# Tuning a minibinder against a bacterial GIY-YIG protein

The target is a bacterial protein containing a GIY-YIG domain, a fold best known from DNA-cutting enzymes. The binding site spans two of its helices and the neighbouring strands, mixing hydrophobic side chains with charged ones. The binder is a 64-residue helical miniprotein.

Target sequence: MKDYYVYILLCNDGSYYTGMTSNMDARLWQHNNAYFPECYTASRLPLKLVYQTTFSDKYQAFDFEHRIKGWSRKKKQALISVDWNALSKVNN

Starting binder: MEALINAAIALLEEPKNTEESFQELKEIYKIGLETIKDPEERKRFTEQHMLIAMEFIEKLFEQQ

The predicted pose of the binder on its target:
Amino acid sequence: MKDYYVYILLCNDGSYYTGMTSNMDARLWQHNNAYFPECYTASRLPLKLVYQTTFSDKYQAFDFEHRIKGWSRKKKQALISVDWNALSKVNN
Amino acid sequence: MEALINAAIALLEEPKNTEESFQELKEIYKIGLETIKDPEERKRFTEQHMLIAMEFIEKLFEQQ
Repeated sequence: MKDYYVYILLCNDGSYYTGMTSNMDARLWQHNNAYFPECYTASRLPLKLVYQTTFSDKYQAFDFEHRIKGWSRKKKQALISVDWNALSKVNN
Repeated sequence: MEALINAAIALLEEPKNTEESFQELKEIYKIGLETIKDPEERKRFTEQHMLIAMEFIEKLFEQQ
């Protein structure tokens, strides 16, 4: 069974990058190393992973990623706060 | 899981979504992560909760 990740990176210039991948570790490595030099993130290092979630259905992942990619900054910040607050309370 | 998702849906379906109800939605996620032990069930909970959170956020900012 294959997982599909949707994630948000905080770039050095304060902008957000939204992406989807089936291999989160490999994709993060590519971003952090500017493996694709024409990628939006390649000129905006360092990056911080600020949100991720998974889906087992790639069409749900695609729809989720497509909708949030078009969101305003405030909507993205609200989504990030759902996961950050829960993880902060549980882990600390 | 079913009760937590039903509570999240009830928050989404309120006539007016507020900052207070958004905070309640976030607490439901925390409770799910703390109480659901089965990894597959936790994964399904997270998927459903994040879909509900997406709809909630869109409605919250639309009500401006």

Every structure and binding effect described here is computed, and none is measured.

At the start, the binder's second helix lies against target Ala78, Ser81 and Val82. Its third helix runs from target Asp3 and Phe55, across Phe64, Arg67 and Trp71, to Lys75. Each mutant is compared with the baseline, the best design so far, and mutations always refer to the binder.

## 1. K26S, K43Q and M50I

Binder Lys26 hydrogen-bonds to target Ser81 and leans on Val82, Lys43 forms a salt bridge with target Asp3, and Met50 rests on target Tyr51, Phe64 and Val82. What happens when all three are replaced?

Result: Predicted binding is much weaker. Ser26 only grazes the target, Gln43 hydrogen-bonds to the backbone of target Thr54, and Ile50 meets target Phe64 and Trp84. Binder Tyr29 and Leu51 also lose their packing. Shorter side chains at 26 and 50 may lack the reach, but the three effects cannot be separated.

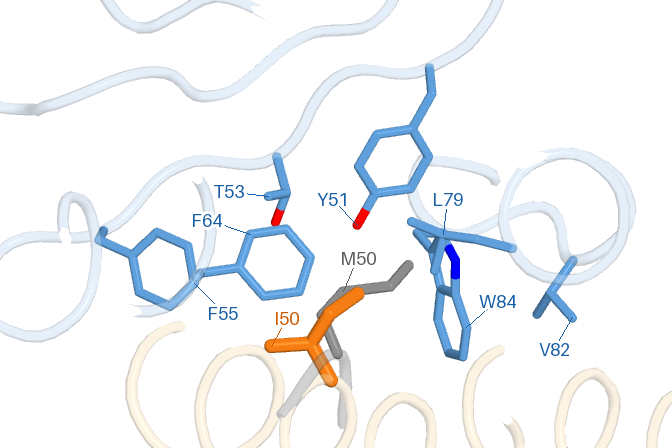
M50I near target Tyr51, Phe64, Val82 and Trp84, with the old side chain gray, the new one orange and target residues blue. Throughout, dashed lines are the polar contacts of just the one model drawn; only those that persist from model to model count as bonds in the text.

## 2. K43L

Leucine cannot form the salt bridge that binder Lys43 makes with target Asp3. How does it compare?

Result: The mutant ranks about level, and the baseline stays. Leu43 lies against target Thr54 instead. Either the salt bridge contributes little or the new packing offsets its loss.

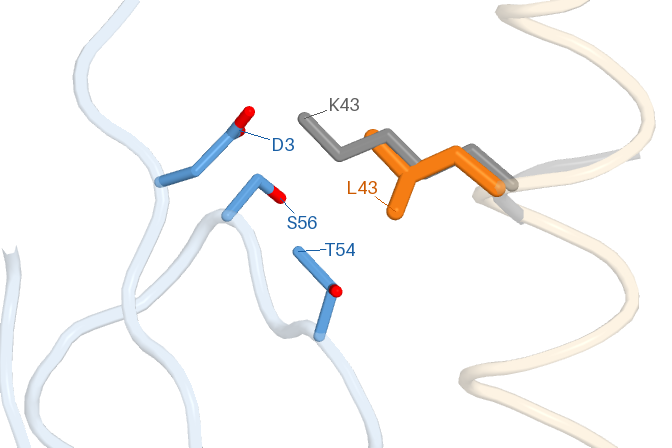
K43L beside target Asp3, Thr54 and Ser56.

## 3. Y29I

Binder Tyr29 covers target Val82. What follows when its ring becomes a branched aliphatic side chain?

Result: The mutant scores below the baseline. Ile29 touches target Val82 and Trp84, and binder Met50 and Ala53 also reach Trp84, but binder Glu47 and Leu51 lose their packing on target Phe55. The ring may help seat the binder so that both helices fit at once.

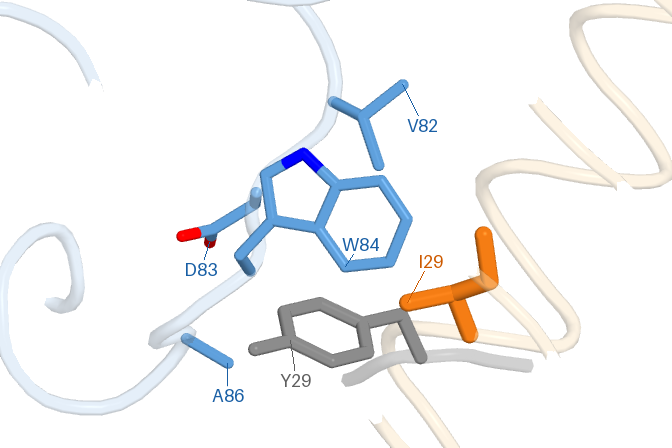
Y29I with target Val82, Asp83, Trp84 and Ala86.

## 4. K26M, E47M and M54S

Binder Lys26 bonds to target Ser81, and Glu47 lies on target Phe55 while hydrogen-bonding to the Ser56 backbone. Binder Met54 sits among target Phe64, Arg67, Ile68 and Trp71. How do two new methionines and a serine fare?

Result: The mutant ranks far lower, with no reliable bound arrangement to inspect. Methionine cannot reproduce those hydrogen bonds, and serine would leave a hydrophobic patch uncovered. Any of these could contribute.

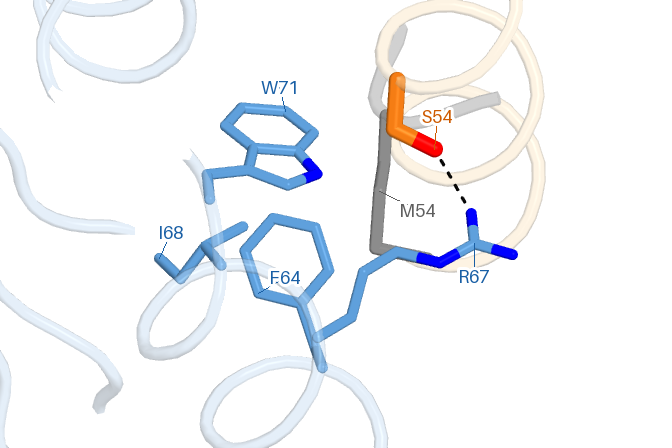
M54S among target Phe64, Arg67, Ile68 and Trp71.

## 5. F22I, Y29F and E58L

Binder Phe22 contacts target Ala78 and Val82, and Tyr29 shares that valine. Binder Glu58 pairs with target Arg67 and both touches and hydrogen-bonds to Trp71. What do three nonpolar replacements do here?

Result: The combination is computed to be strongly unfavorable, and the binder's placement is too uncertain to read contacts. Losing the ring at 22 or the carboxylate at 58 is a plausible cause, though neither is isolated.

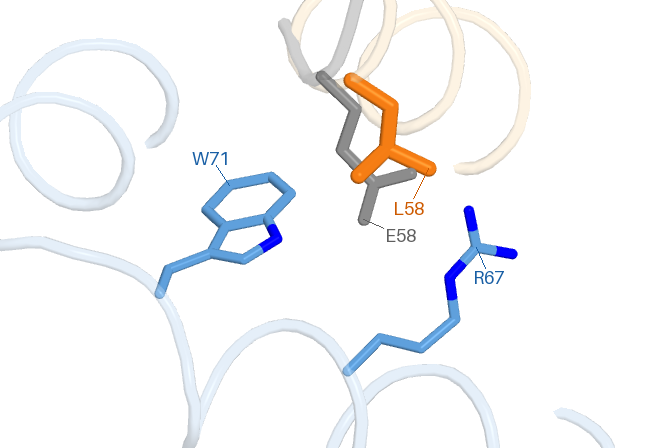
E58L laid onto the baseline's pose, next to target Arg67 and Trp71.

## 6. E27N

Binder Glu27, on the second helix, makes no lasting contact with the target. Does a shorter, neutral side chain change anything?

Result: Predicted binding is stronger, and this mutant becomes the baseline. Asn27 only brushes target Asn85, but neighbouring binder Lys26 now rests against Asn85 and gains a backbone hydrogen bond with it. The shorter side chain may let the helix settle closer.

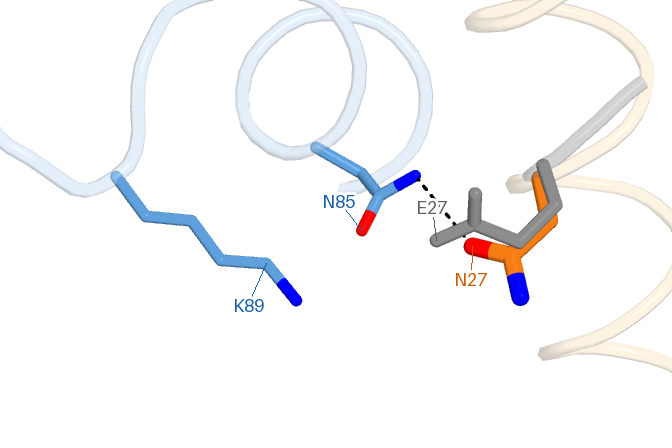
E27N near target Asn85 and Lys89.

## 7. E14Q, N17L and E24S

Binder Glu14 and Asn17 lie in a loop and Glu24 in the second helix, none in steady contact with the target. What is the effect of changing them together?

Result: The mutant ranks higher, and all three mutations are carried forward. The new residues also stay clear of the target, so contacts do not explain the gain. The binder's own conformation or reduced negative charge might.

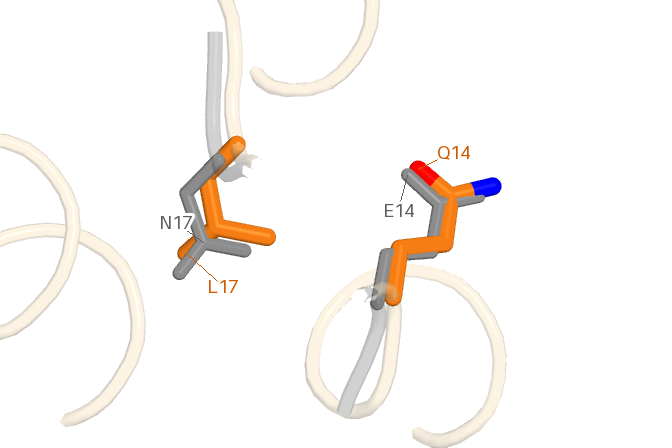
E14Q and N17L, with no target residue close enough to be drawn.

## 8. E2S, N6K and H49F

Binder Glu2 and Asn6, near the start of the chain, have no stable target contacts, while His49 on the third helix skims target Val82. How does this set compare?

Result: It scores above the baseline and replaces it. Ser2 and Lys6 make no steady contacts, and Phe49 still only skims target Val82. Binder Lys26 even loses packing on target Ser81, as does binder Met50 on target Val82. The contacts leave the gain unexplained, and no single mutation can be credited.

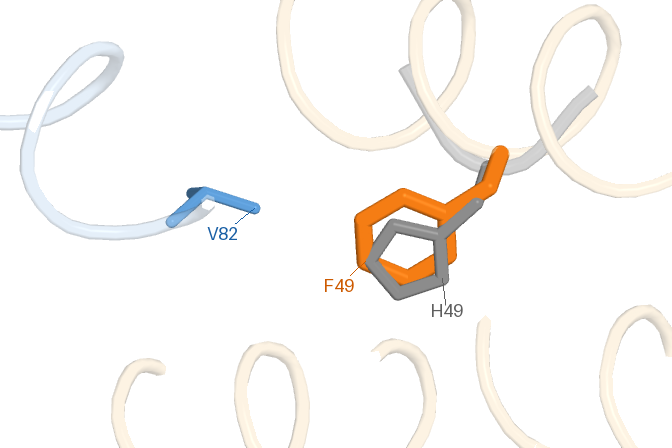
H49F beside target Val82.

## 9. K26H

Binder Lys26 now hydrogen-bonds to target Ser81, lies along Val82 and Asn85, and has a backbone hydrogen bond with Asn85. How does histidine behave in its place?

Result: This one mutation is predicted to weaken binding greatly. His26 meets target Val82 and Trp84 without either hydrogen bond. The binder shifts, and its Tyr29 comes off target Val82 and Ala86. Lysine's long, flexible chain and polar tip probably fit here in a way a short, rigid ring cannot.

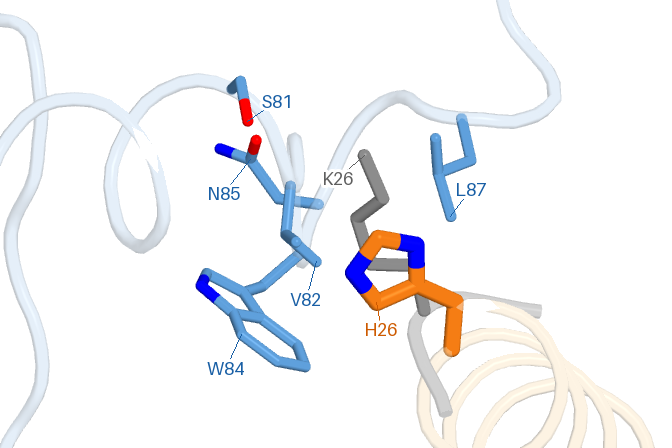
K26H with target Ser81, Val82, Trp84 and Asn85.

## 10. N27D

Binder Asn27 sits just within reach of target Asn85. What happens with aspartate, similar in size but negatively charged?

Result: Predicted binding is essentially unchanged, so Asn27 stays. Asp27 makes the same faint contact. This suggests that the gain from E27N owes more to shortening the side chain than to removing its charge.

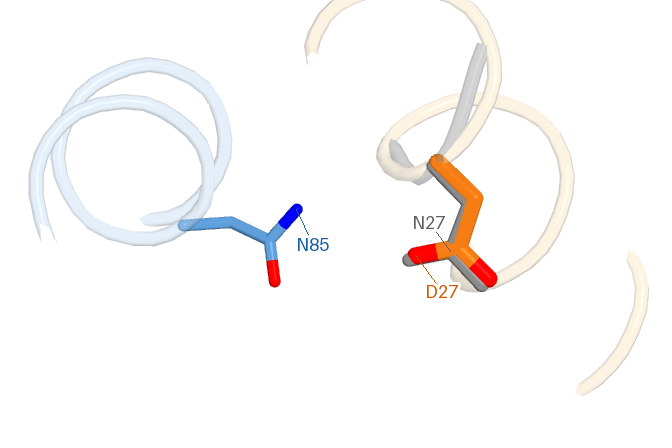
N27D beside target Asn85.

## 11. N27L, K30R and E47F

Binder Asn27 brushes target Asn85, Lys30 rests on target Ala86, and Glu47 engages target Phe55 and the Ser56 backbone. What do larger side chains bring?

Result: The mutant ranks lower. Leu27 and Arg30 have no steady contacts, while Phe47 lies on target Phe55 and Gln60 without the hydrogen bond. Binder Lys26, Met50 and Leu51 lose some packing too. The added ring apparently cannot offset losses on both helices.

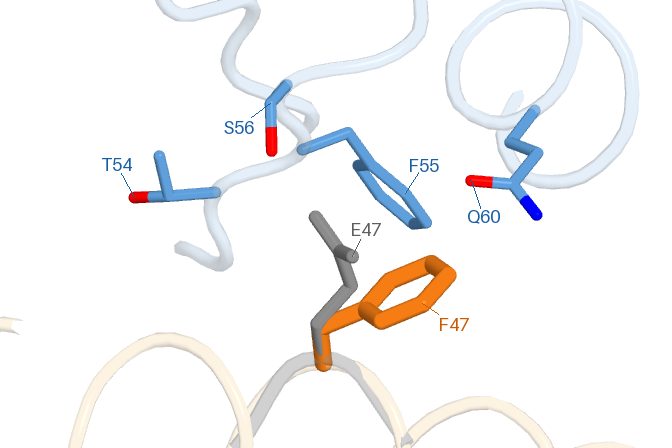
E47F near target Thr54, Phe55, Ser56 and Gln60.

## 12. Q23M

In the baseline, binder Gln23 hydrogen-bonds to target Asn85. How does nonpolar methionine compare?

Result: The two designs score about the same, and Gln23 is kept. Met23 makes no lasting contact, and binder Leu51 loses touch with target Gln60. The hydrogen bond seems dispensable, perhaps because water readily replaces it at the rim.

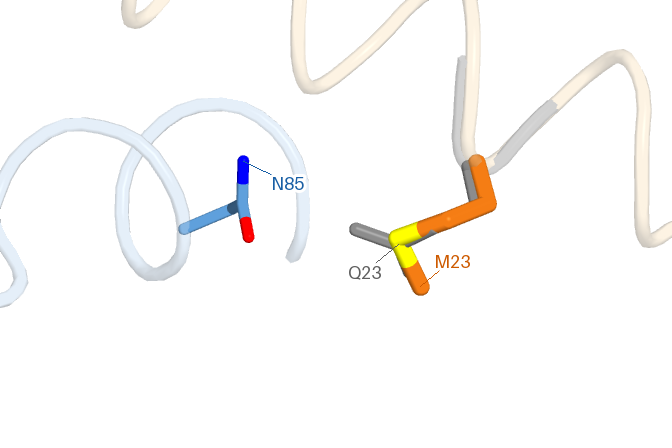
Q23M next to target Asn85.

## 13. E47Y, M54V and E58I

All three sit on the binder's third helix: Glu47 at target Phe55 and Ser56, Met54 at target Phe64, Arg67 and Trp71, and Glu58 bonded to those last two. What comes of one aromatic and two branched replacements?

Result: The set is computed to be unfavorable. Tyr47 lies on target Phe55 and hydrogen-bonds to Gln60, but loses the Ser56 bond. Val54 still touches target Phe64 and Trp71, and Ile58 only Trp71, so neither engages target Arg67. The lost polar contacts may matter, as may the poorer helix-forming tendency of these branched residues.

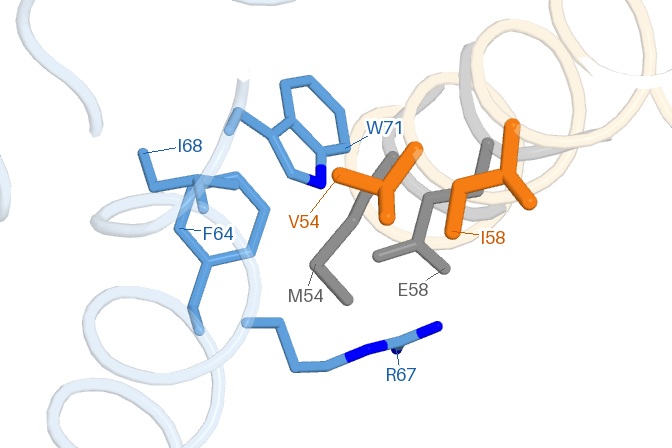
M54V and E58I with target Phe64, Arg67, Ile68 and Trp71.

## 14. F61E

Binder Phe61, near the end of the third helix, lies against target Lys74, Lys75 and Ala78. What happens when an acid takes the ring's place?

Result: The mutant ranks alongside the baseline, which is retained. Glu61 hydrogen-bonds to target Ser72 and forms a salt bridge with Lys75 while still lying against it. Lysine offers both a hydrocarbon stem and a charged tip, which probably lets either chemistry work.

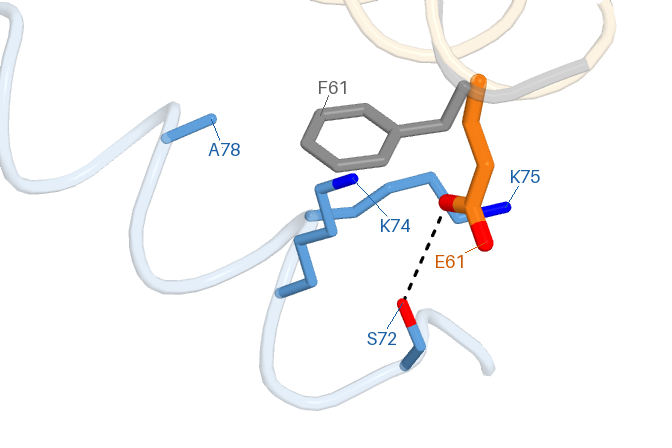
F61E near target Ser72, Lys74, Lys75 and Ala78.

## 15. Y29R, K30I and M54Y

Binder Tyr29 covers target Val82 and Ala86, Lys30 also touches Ala86, and Met54 nestles against target Phe64, Arg67 and Trp71. How does the interface respond to these three swaps?

Result: Predicted binding is weaker. Arg29 trades its packing for a salt bridge with target Asp83, and Ile30 keeps target Ala86. Tyr54 retains methionine's partners and adds target Ile68, but binder Met50 loses target Phe64. Crowding at 54 or the missing ring at 29 could be responsible.

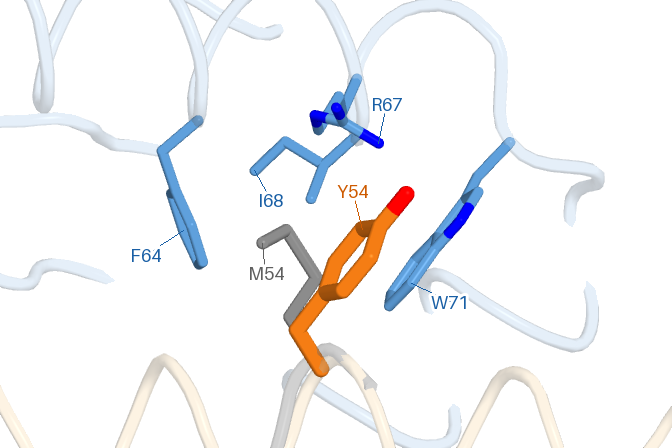
M54Y among target Phe64, Arg67, Ile68 and Trp71.

## 16. E47D

Binder Glu47 lies on target Phe55 and hydrogen-bonds to the Ser56 backbone. What is the effect of keeping the charge on a side chain one carbon shorter?

Result: The mutant scores far below the baseline, although Asp47 keeps both contacts. Binder Lys43 gains hydrogen bonds to target Thr54, and binder Lys26 loses packing on target Asn85. These changes hardly explain so large a drop. Aspartate may strain the fit by pulling the helix closer, or may destabilize the helix itself.

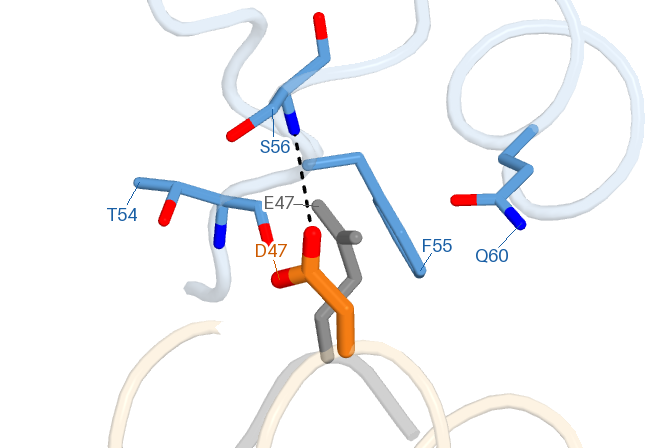
E47D beside target Thr54, Phe55, Ser56 and Gln60.

## 17. Y29F, L51K and E55K

Binder Tyr29 rests on target Val82 and Ala86, Leu51 on target Phe55 and Gln60, and Glu55 pairs with target Arg67. What follows from removing a hydroxyl and adding two lysines?

Result: The combination is computed to be roughly neutral and is not adopted. Phe29 keeps tyrosine's contacts, Lys51 hydrogen-bonds to target Gln60, and Lys55 has no steady partner. Unless the effects cancel, the ring suffices at 29 and the salt bridge at 55 is optional, perhaps because binder Glu58 also pairs with target Arg67.

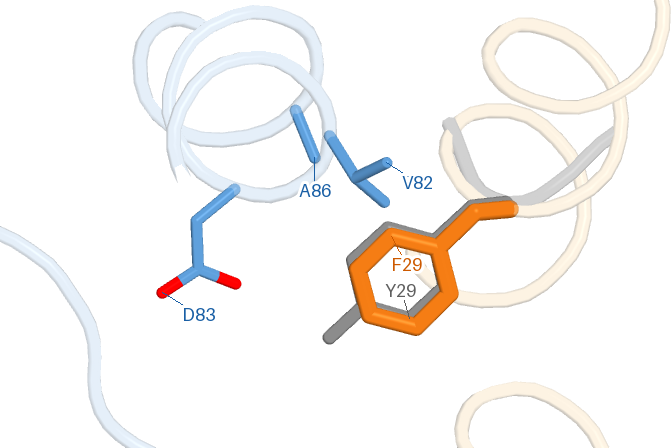
Y29F with target Val82, Asp83 and Ala86.

## 18. L33F, E55Q and F61L

Binder Leu33, on the second helix, grazes target Ala86. Binder Glu55 pairs with target Arg67, and Phe61 touches target Lys74, Lys75 and Ala78. How does this trio fare?

Result: It is predicted to weaken binding. Phe33 reaches target Ser88, Gln55 only brushes target Arg67, and Leu61 keeps the target's two lysines but not Ala78. Binder Lys26 loses its hydrogen bond to target Ser81, and binder Phe22 comes off target Ala78. Positions 55 and 61 tolerate other changes, so the bulkier Phe33 may be displacing the second helix, though this is not tested alone.

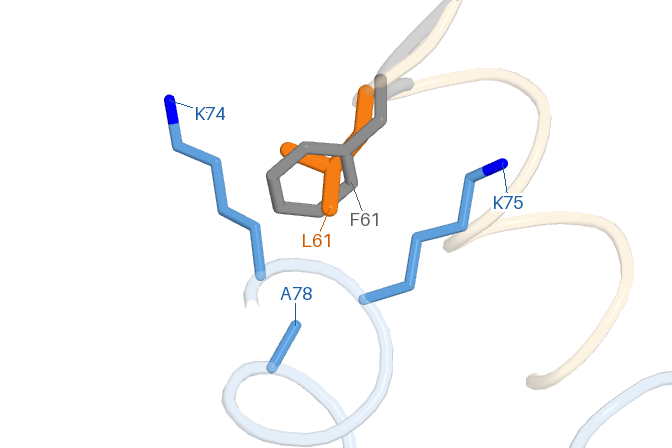
F61L against target Lys74, Lys75 and Ala78.

## The best design and what the target wants

The best design is mutant 8, which carries E2S, N6K, E14Q, N17L, E24S, E27N and H49F. It ranks far above the starting binder, and its interface is predicted with confidence.

Final binder: MSALIKAAIALLEQPKLTEESFQSLKNIYKIGLETIKDPEERKRFTEQFMLIAMEFIEKLFEQQ

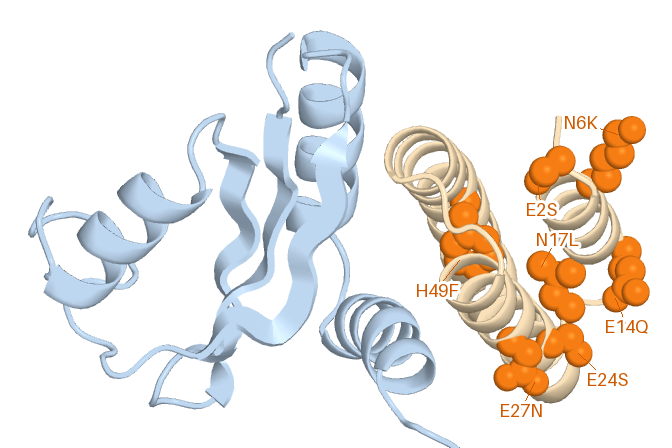
The whole final complex, with the target pale blue, the binder pale orange and side chains that differ from the start as orange spheres.

The predictions favor keeping the original contact residues, since every gain comes from positions that touch the target faintly or not at all. Single mutations give the clearest preferences: lysine at binder position 26 for target Ser81 and Asn85, an aromatic ring at 29 over target Val82, and full-length glutamate at 47 against target Phe55 and Ser56. Beside them, position 27 does best with a short polar side chain.

The rest of the modelled core is largely hydrophobic. Binder Phe22 covers target Ala78 and Val82, Met50 and Met54 share target Phe64, and Ile57 meets target Trp71 and Leu79, while binder Glu58 bonds to target Arg67 and Trp71. Keeping these looks prudent, but Ile57 is never varied and the others change only in groups.

Binder positions 23, 43 and 61 accept quite different chemistry, and 51 and 55 probably do too. The predictions disfavor histidine at 26, isoleucine at 29 and aspartate at 47, along with combinations that strip the polar groups from 47 or 58 or resize the methionines. A new contact is of little help on this target if it unseats either helix.